# Designing a minibinder for D-amino acid aminotransferase

The target is D-amino acid aminotransferase from a Gemmatimonadota bacterium.

Target sequence: MSIVFLDGDFIQKDEAKISPDDRGFLLADGVYEVTPFYNGVPFSLDRHMARLERSLAWMRINYSLDGLEEIHKQLIRVNEFQDAPSSYVYVQITRGAAPRTHYFPQEDVEPTVYAFARTWQRPSPERWAQGFSPDDRT

Starting binder: MSIAEQLANDPGFTQKIKDVLESEGYDTDNIVINVFPIDDEEESEYLVIVFFNNDPDDMVVLYIDDDGEIQIVFR

Here is the predicted structure of the unmutated complex.
């Protein structure tokens, strides 16, 4: 089971419906960030949020990041990745799905927010010996 | 400007990413390359997410170690 975040809701990925119009422009008309997590603990989440905020300003997408850090942590929790040695949260924010007037600013179009978490394995023999914890770094 | 932002805008770096992807059989004609540091303070290791054809579900993840070696770690 894979739970994603879409526009305020945590839902199963196969139930997440992003408009084909929005998908056709997501990466060209949006911003995104990836934040690594180690053993369920975010790595530099504040710096990733700051970069995301600068990207939103640059693209002139009107979206408040309030609560987005908690959404990252909730994605890790609901997908049960708290003990994953390496995972990440991907966040994508676009101007939204609508017939566009072809430029910004867009007065009443709500941004689309899509986020998910995924595990990954760093390519290193040392990495697979066991899960990480702060105590392993002494 | 962070090193990750410089890399994302560096044509030489983006060509290296394309070369690795093409060696693995990917078509790089329409890709978006995004660079994220894993080691925040040193910016010596990176996660690179590549999206194909403006489709957020069509992606490859690469890892760049502190020696600059590039590996695909998720397809």
């Amino acid at each position: 089971m894979s739970i994603v975040f879409l526009d305020g809701d945590f839902i199963q990925k196969d139930e997440a419906k992003i408009s084909p119009d929005d998908r056709g422009f997501l990466l060209a008309d949006g911003v995104y960030e990836v934040t690594p997590f180690y053993n369920g603990v975010p790595f530099s989440l504040d710096r990733h949020m700051a970069r995301l905020e600068r990207s939103l300003a640059w693209m002139r997408i009107n979206y408040s990041l309030d609560g987005l850090e908690e959404i990252h942590k909730q994605l890790i929790r609901v997908n049960e990745f708290q003990d994953a040695p390496s995972s990440y949260v991907y966040v994508q924010i676009t101007r939204g799905a609508a017939p566009r007037t072809h430029y910004f600013p867009q007065e009443d179009v709500e941004p689309t927010v899509y986020a998910f978490a995924r595990t990954w394995q760093r390519p290193s023999p040392e990495r697979w010996a066991q899960g990480f914890s702060p105590d392993d770094r002494t | 400007m962070s090193i990750a932002e410089q890399l994302a805008n560096d044509p030489g770096f983006t060509q290296k990413i394309k070369d690795v992807l093409e060696s693995e059989g990917y078509d790089t004609d329409n890709i978006v390359i995004n660079v994220f540091p894993i080691d925040d303070e040193e910016e010596s290791e990176y996660l690179v997410i590549v999206f194909f054809n403006n489709d957020p579900d069509d992606m490859v993840v690469l890892y760049i170690d502190d020696d600059g070696e590039i590996q695909i770690v998720f397809r």

Every structure here is computed, and every verdict on binding is a prediction from a modelled interface rather than a measurement.

## The loops and neighboring strands

The first candidate makes three binder substitutions: Ala4Glu in the helix, Val35Ile in strand 1 and Asp40Gly in a loop. Of the old residues, only Asp40 steadily engages the target, touching its Phe43, hydrogen bonding to its Ser44 and Arg47, and forming a salt bridge with that arginine.

For this variant, binding probably deteriorates. No reliable bound arrangement emerges. Losing the acidic side chain could explain this, though the other substitutions may contribute.

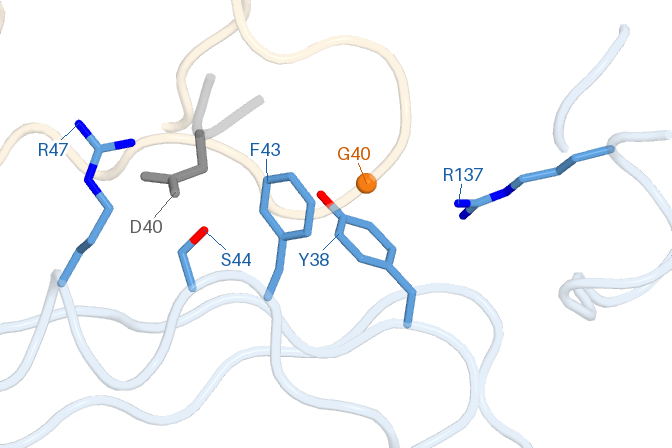
Asp40Gly overlaid on the earlier pose, with the old side chain gray, the new residue orange, and target residues including Phe43, Ser44 and Arg47 blue. Here and below, any dashes link polar atoms that lie close in one sampled model; some don't hold up in repeat predictions, and the text doesn't count them.

Next come Asn34Phe, Phe51Gln and Asp57Ser. On the strands, Asn34 meets target Tyr32 and Phe51 meets target Leu27 and Tyr90, while loop residue Asp57 grazes target Lys13 and Tyr114.

Predicted engagement falls below that of the start. The binder cannot be placed with confidence, perhaps because polar glutamine poorly replaces a ring on a hydrophobic patch.

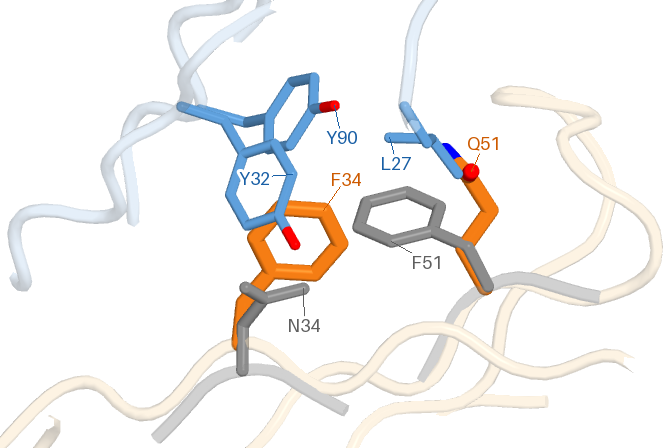
Asn34Phe and Phe51Gln overlaid on the earlier pose, near target Leu27, Tyr32 and Tyr90.

Asp67Tyr changes a loop residue with no steady partner. Our model suggests that recognition is essentially unaffected. The tyrosine reaches target Arg127, apparently to little benefit, and the start remains the best design so far.

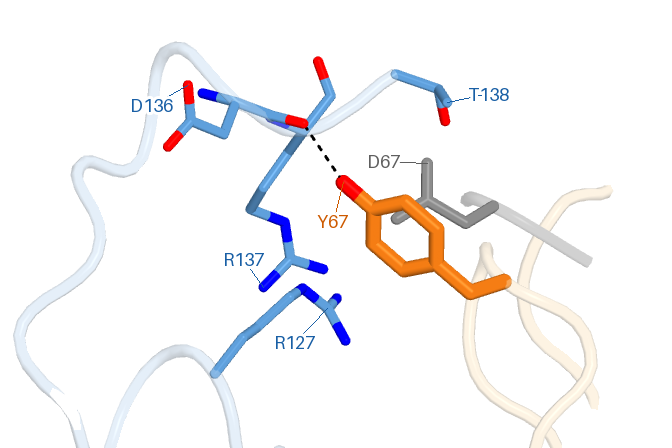
Asp67Tyr with target Arg127, Asp136 and Arg137.

Asp39Gly and Asp57Asn alter loop residues that brush the target, the former at its Phe43 and the latter at its Lys13 and Tyr114. Alongside them, Phe74Ala removes a strand 4 ring lying against target Arg118.

Think of this trio as a predicted upgrade, and it is carried forward. The new residues make only light contact, but binder Arg75 gains a backbone hydrogen bond to target Arg118, while Asp40 lets go of target Phe43 and Ser44. Less bulk may let strand 4 settle closer, though no substitution is tested alone.

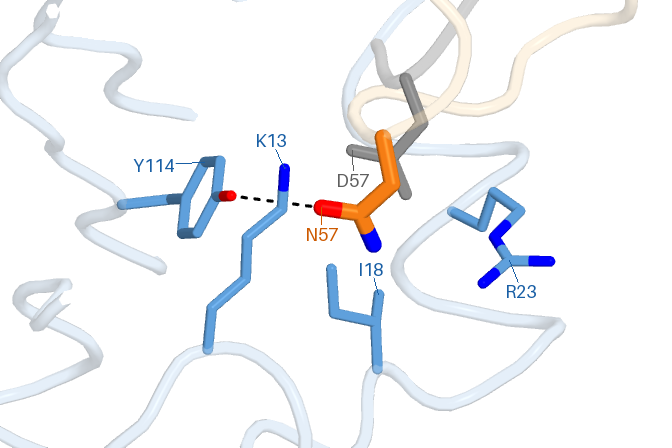
Asp57Asn with target Lys13, Arg23 and Tyr114.

Pro37His replaces a strand 1 proline that skims target His48 and Arg51. The complex is likely looser than with the best design so far. Histidine keeps only a faint touch on target His48. Such sparse contacts explain little, and proline's rigidity may be what matters.

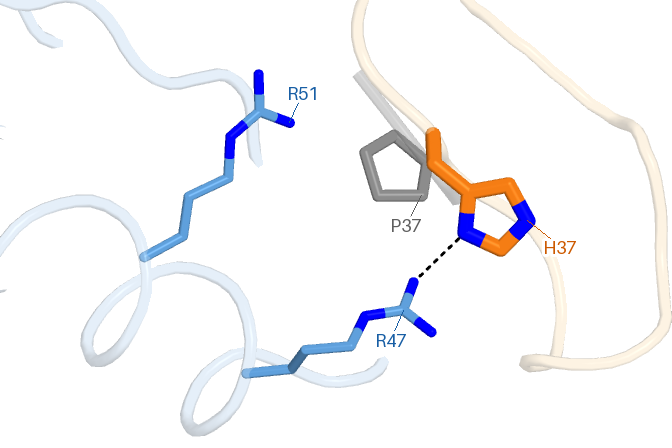
Pro37His with target Arg47 and Arg51.

## The face of the sheet

Ile49Leu, Pro56Leu and Asp66Glu arrive together. Ile49, in strand 2, rests on target Tyr88 and Tyr90. In the loops, Pro56 meets target Arg23 and Asp66 has no steady contact.

The resulting binder is predicted to be far tighter and becomes the best design so far. Leu49 sits against target Val34 and Tyr90, Leu56 grazes target Gln92, and Glu66 stays free. Binder Val73 also gains a backbone-to-backbone hydrogen bond with target Gln121. Leucine branches farther from the backbone than isoleucine and may fit better at 49, but the credit belongs to the set.

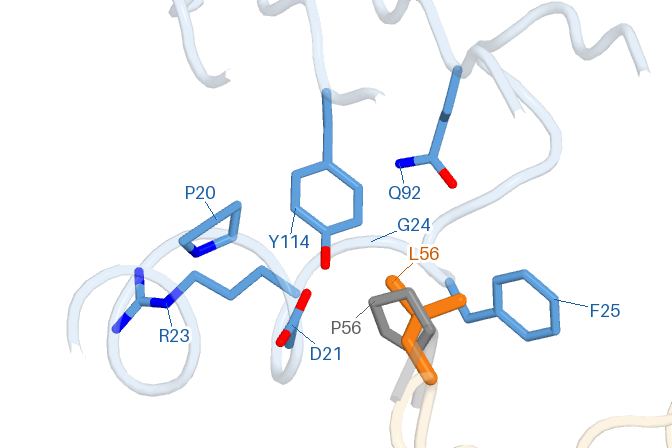
Pro56Leu with target Arg23, Phe25, Gln92 and Tyr114.

Leu47Ala, Asp65Asn and Ile70Leu span strands 2 to 4. Leu47 lies against target Tyr88 and Trp120, Asp65 brushes target Trp128, and Ile70 has no lasting partner.

For this variant, binding probably deteriorates sharply, and no dependable pose is found. A plausible cause is that alanine leaves a gap beside the target's aromatic rings.

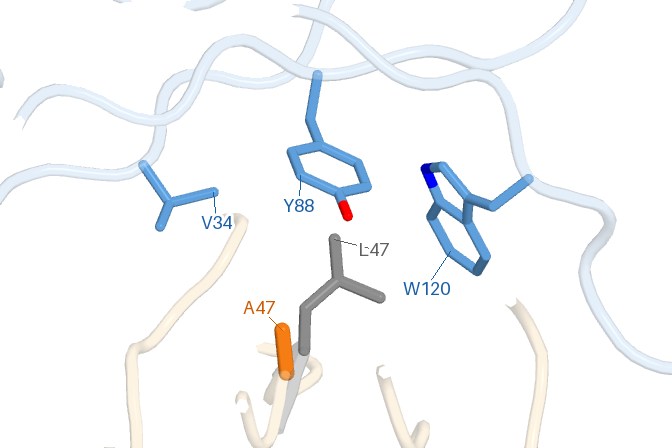
Leu47Ala with target Val34, Tyr88 and Trp120.

## Along strand 1

Val32Thr swaps a methyl for a hydroxyl at a position without steady target contact. Predicted engagement is comparable to the best design so far. Threonine also stays clear of the target, which probably explains the indifference, and valine is retained.

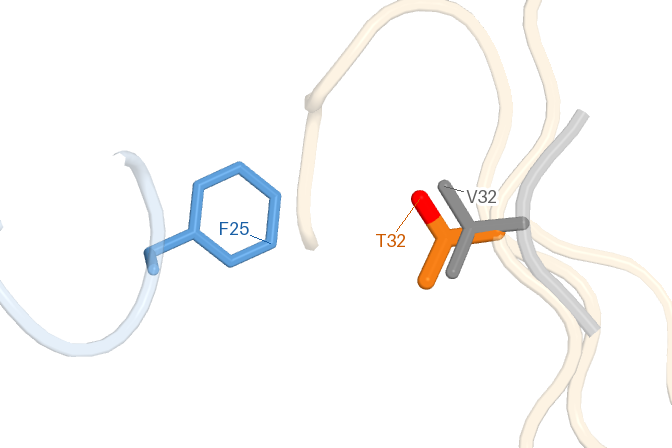
Val32Thr with target Phe25.

Asn34Gln lengthens a side chain that by now has no steady hold on the target. Our model suggests that it enhances recognition, and it is kept. Gln34 leans on target Tyr32 and hydrogen bonds to target Tyr90. The extra methylene seems to bring the amide within reach, outweighing some packing lost at binder Met59 and Ala74.

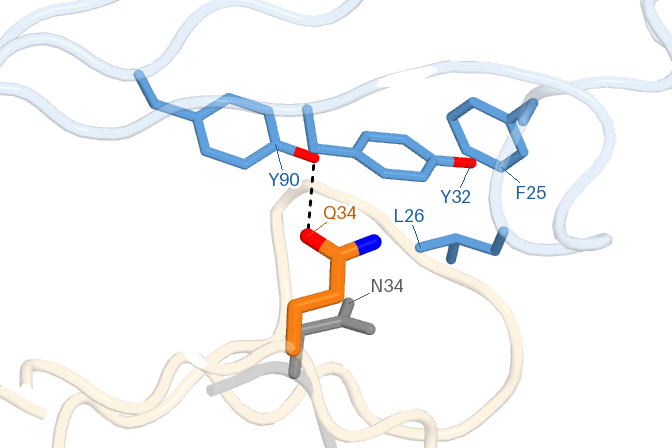
Asn34Gln with target Tyr32 and Tyr90.

Phe36Pro comes with the loop substitutions Glu42Gly and Asp55Asn. Phe36 nestles among target Tyr32, Glu33, Val34 and Tyr90. Glu42 has no steady partner, and Asp55 skims target Leu26.

Think of this set as a large predicted downgrade. Pro36 keeps only target Tyr32 and Val34, and binder Gly39 loses its backbone hydrogen bond to target Arg47. Neither new loop residue engages. Proline offers less surface and lacks a backbone NH, so it may disturb both packing and strand.

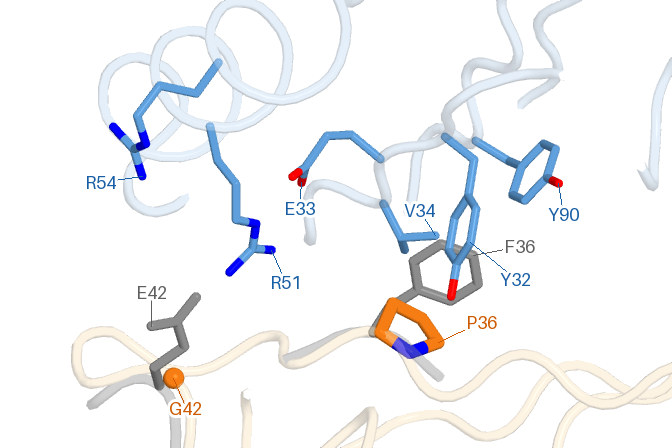
Phe36Pro and Glu42Gly with target Tyr32, Val34, Arg51 and Tyr90.

Phe36Met, Glu42Asp and Asp55Glu revisit the same well-packed ring and peripheral loop positions. This complex is likely far looser than with the best design so far. Met36 holds only target Val34, the new acids find no partners, and binder Gly39 and Asp40 lose their backbone bonds to target Arg47.

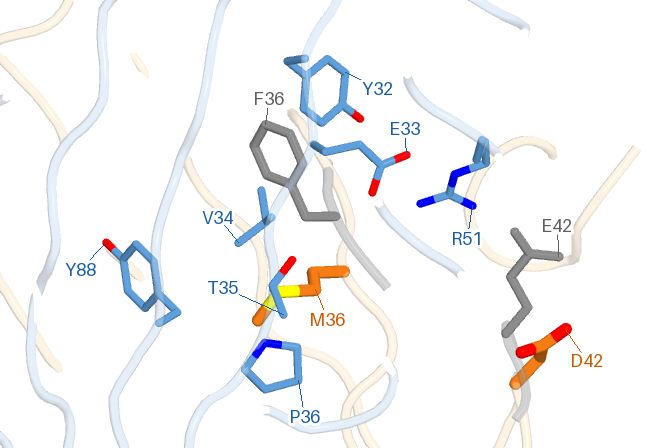
Phe36Met and Glu42Asp with target Tyr32, Glu33 and Val34.

Now Phe36Met is evaluated alone, and the resulting binder is predicted to be much looser. Methionine again keeps only target Val34, so this substitution suffices for a large loss. A flexible chain seems a poor stand-in for a flat ring beside the target's tyrosines.

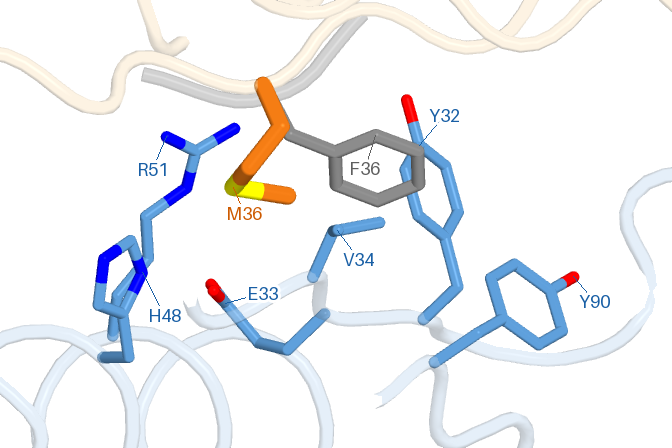
Phe36Met with target Tyr32, Val34 and Tyr90.

Phe36Trp puts a larger aromatic into the same site. For this variant, binding probably deteriorates greatly. Tryptophan retains target Tyr32, Glu33 and Val34 but misses target Tyr90. Despite new contacts elsewhere, the backbone bonds to target Arg47 vanish and binder Leu47 leaves target Tyr88, suggesting that the bulk shifts the binder.

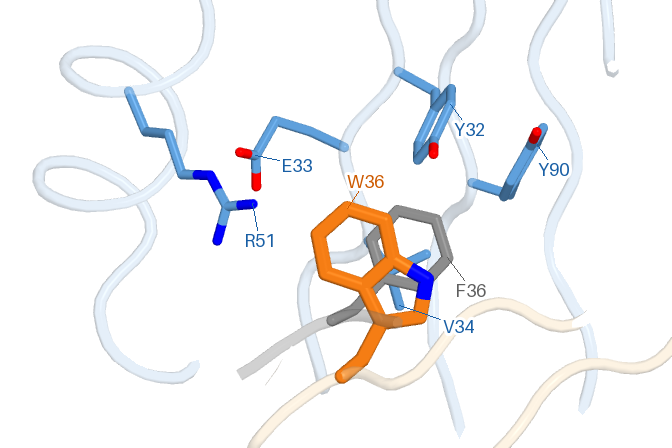
Phe36Trp with target Tyr32, Glu33, Val34 and Tyr90.

Another candidate joins Phe36Met to Met59Leu and Glu69Met. Met59, in strand 3, touches target Phe116, while Glu69, in strand 4, has no steady contact.

Predicted engagement is reduced. Met36 reaches target Tyr32 and Val34, Met69 stays free, and Leu59 keeps target Phe116 while adding a backbone hydrogen bond to target Arg118. The drop is milder than for Phe36Met alone, so its companions may partly compensate.

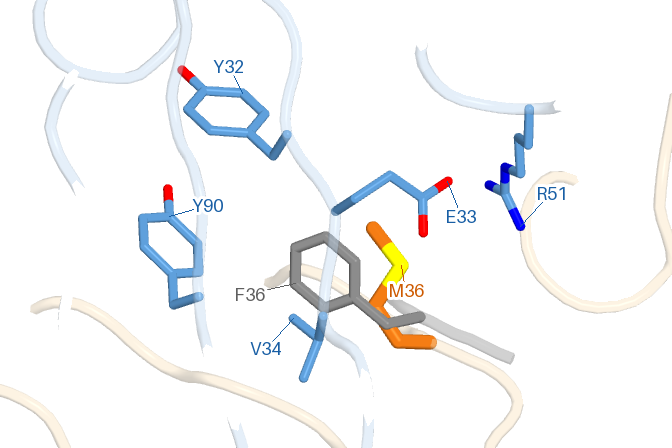
Phe36Met in this combination, with target Tyr32, Val34 and Tyr90.

## The loop after strand 1 and the adjoining sheet

Pro37Gln, Asp40Tyr and Met59Val come next. At this stage Pro37 rests on target Arg51, Asp40 makes a backbone hydrogen bond to target Arg47, and Met59 meets target Phe116.

Our model suggests that the set hinders recognition. Tyr40 spreads over target Phe43, Ser44 and Arg47 and hydrogen bonds to the serine, but Gln37 and Val59 make only glancing contacts. Their lost packing may outweigh what tyrosine adds.

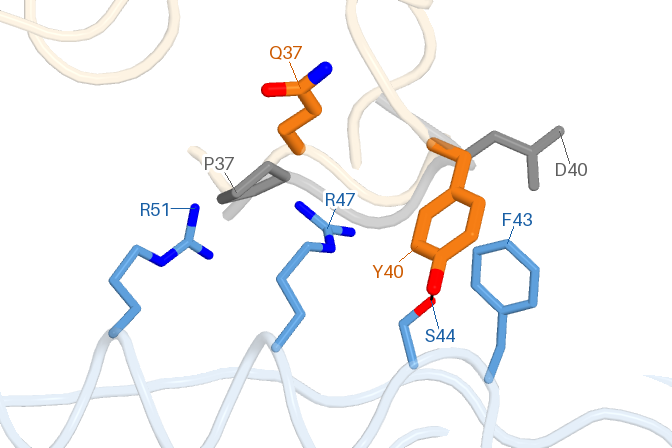
Asp40Tyr and Pro37Gln with target Phe43, Ser44, Arg47 and Arg51.

Asp40Arg and Glu42Lys reverse two loop charges, the first beside target Arg47, while Leu47Phe enlarges the residue on target Tyr88 and Trp120.

Think of this as a steep downgrade in expected binding. Phe47 keeps both partners, Arg40 meets target Phe43, and Lys42 stays free. However, the backbone bonds to target Arg47 disappear, as does packing on target Leu26. Charge repulsion, crowding by the new ring, or both could be responsible.

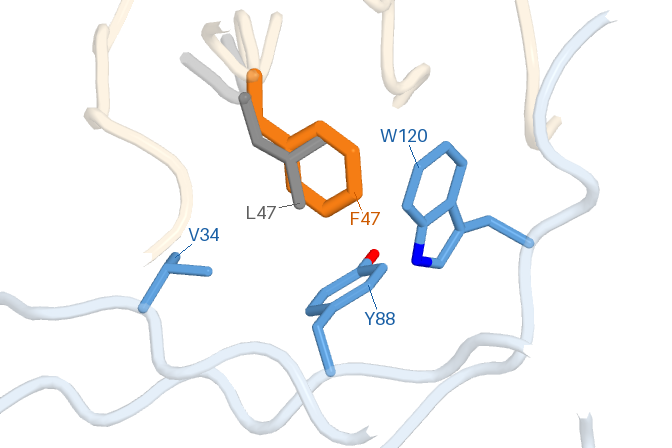
Leu47Phe with target Val34, Tyr88 and Trp120.

Ala4Glu, Ile38Asn and Phe51Tyr each add polarity. Ala4 grazes target Arg51, Ile38 lies against target Pro36 and Trp120, and Phe51 covers target Leu26 and Tyr90.

The complex is likely far looser than with the best design so far, and its geometry is uncertain. Burying polar groups on hydrophobic surfaces may be the cost, though their separate effects are unknown.

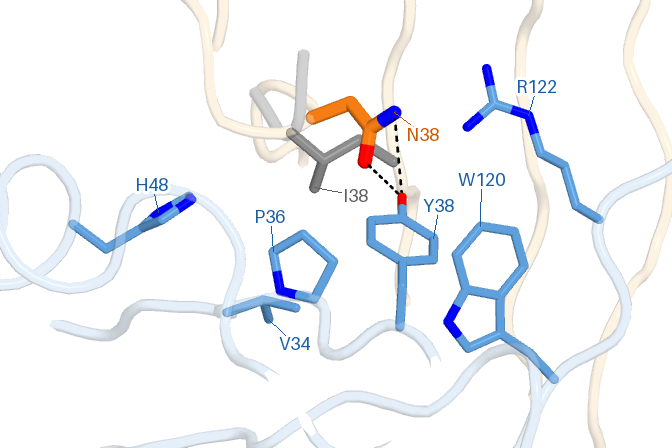
Ile38Asn with target Pro36, Tyr38 and Trp120.

## The whole interface

The best design overall carries Asn34Gln, Asp39Gly, Ile49Leu, Pro56Leu, Asp57Asn, Asp66Glu and Phe74Ala. Its interface is modelled with confidence, and it is predicted to bind far better than the start.

Final binder: MSIAEQLANDPGFTQKIKDVLESEGYDTDNIVIQVFPIGDEEESEYLVLVFFNNDLNDMVVLYIDEDGEIQIVAR

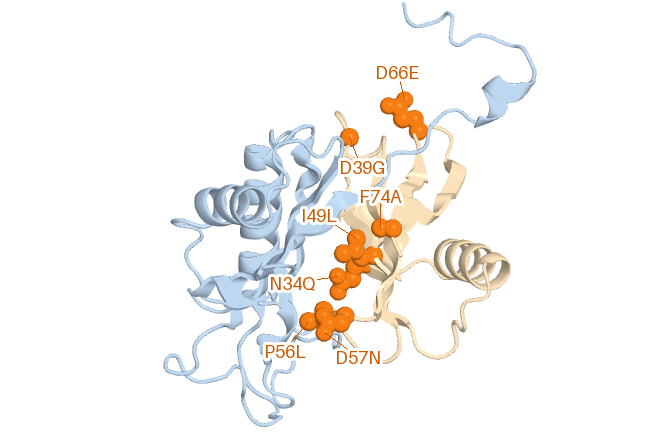
The final complex, with the target pale blue, the binder pale orange and side chains that differ from the start as orange spheres.

The predictions favor a hydrophobic sheet fitted to the target's aromatic surface. The clearest preferences are phenylalanine at binder position 36, glutamine at 34 to reach target Tyr90, and proline over histidine at 37. Combined substitutions give less direct support to nonpolar Ile38 and Leu47 on target Trp120, Leu49 and Phe51 on target Tyr90, and Leu56, which ends up against target Phe25, Leu26 and Tyr114.

Around this core, the favored design makes backbone hydrogen bonds from Gly39 and Asp40 to target Arg47, from Val73 to target Gln121, and from Arg75 to target Arg118. The predictions argue against methionine or tryptophan at binder position 36 and, more tentatively, against proline there, shrinking or enlarging Leu47, adding polarity at 38 or 51, and placing positive charge near target Arg47.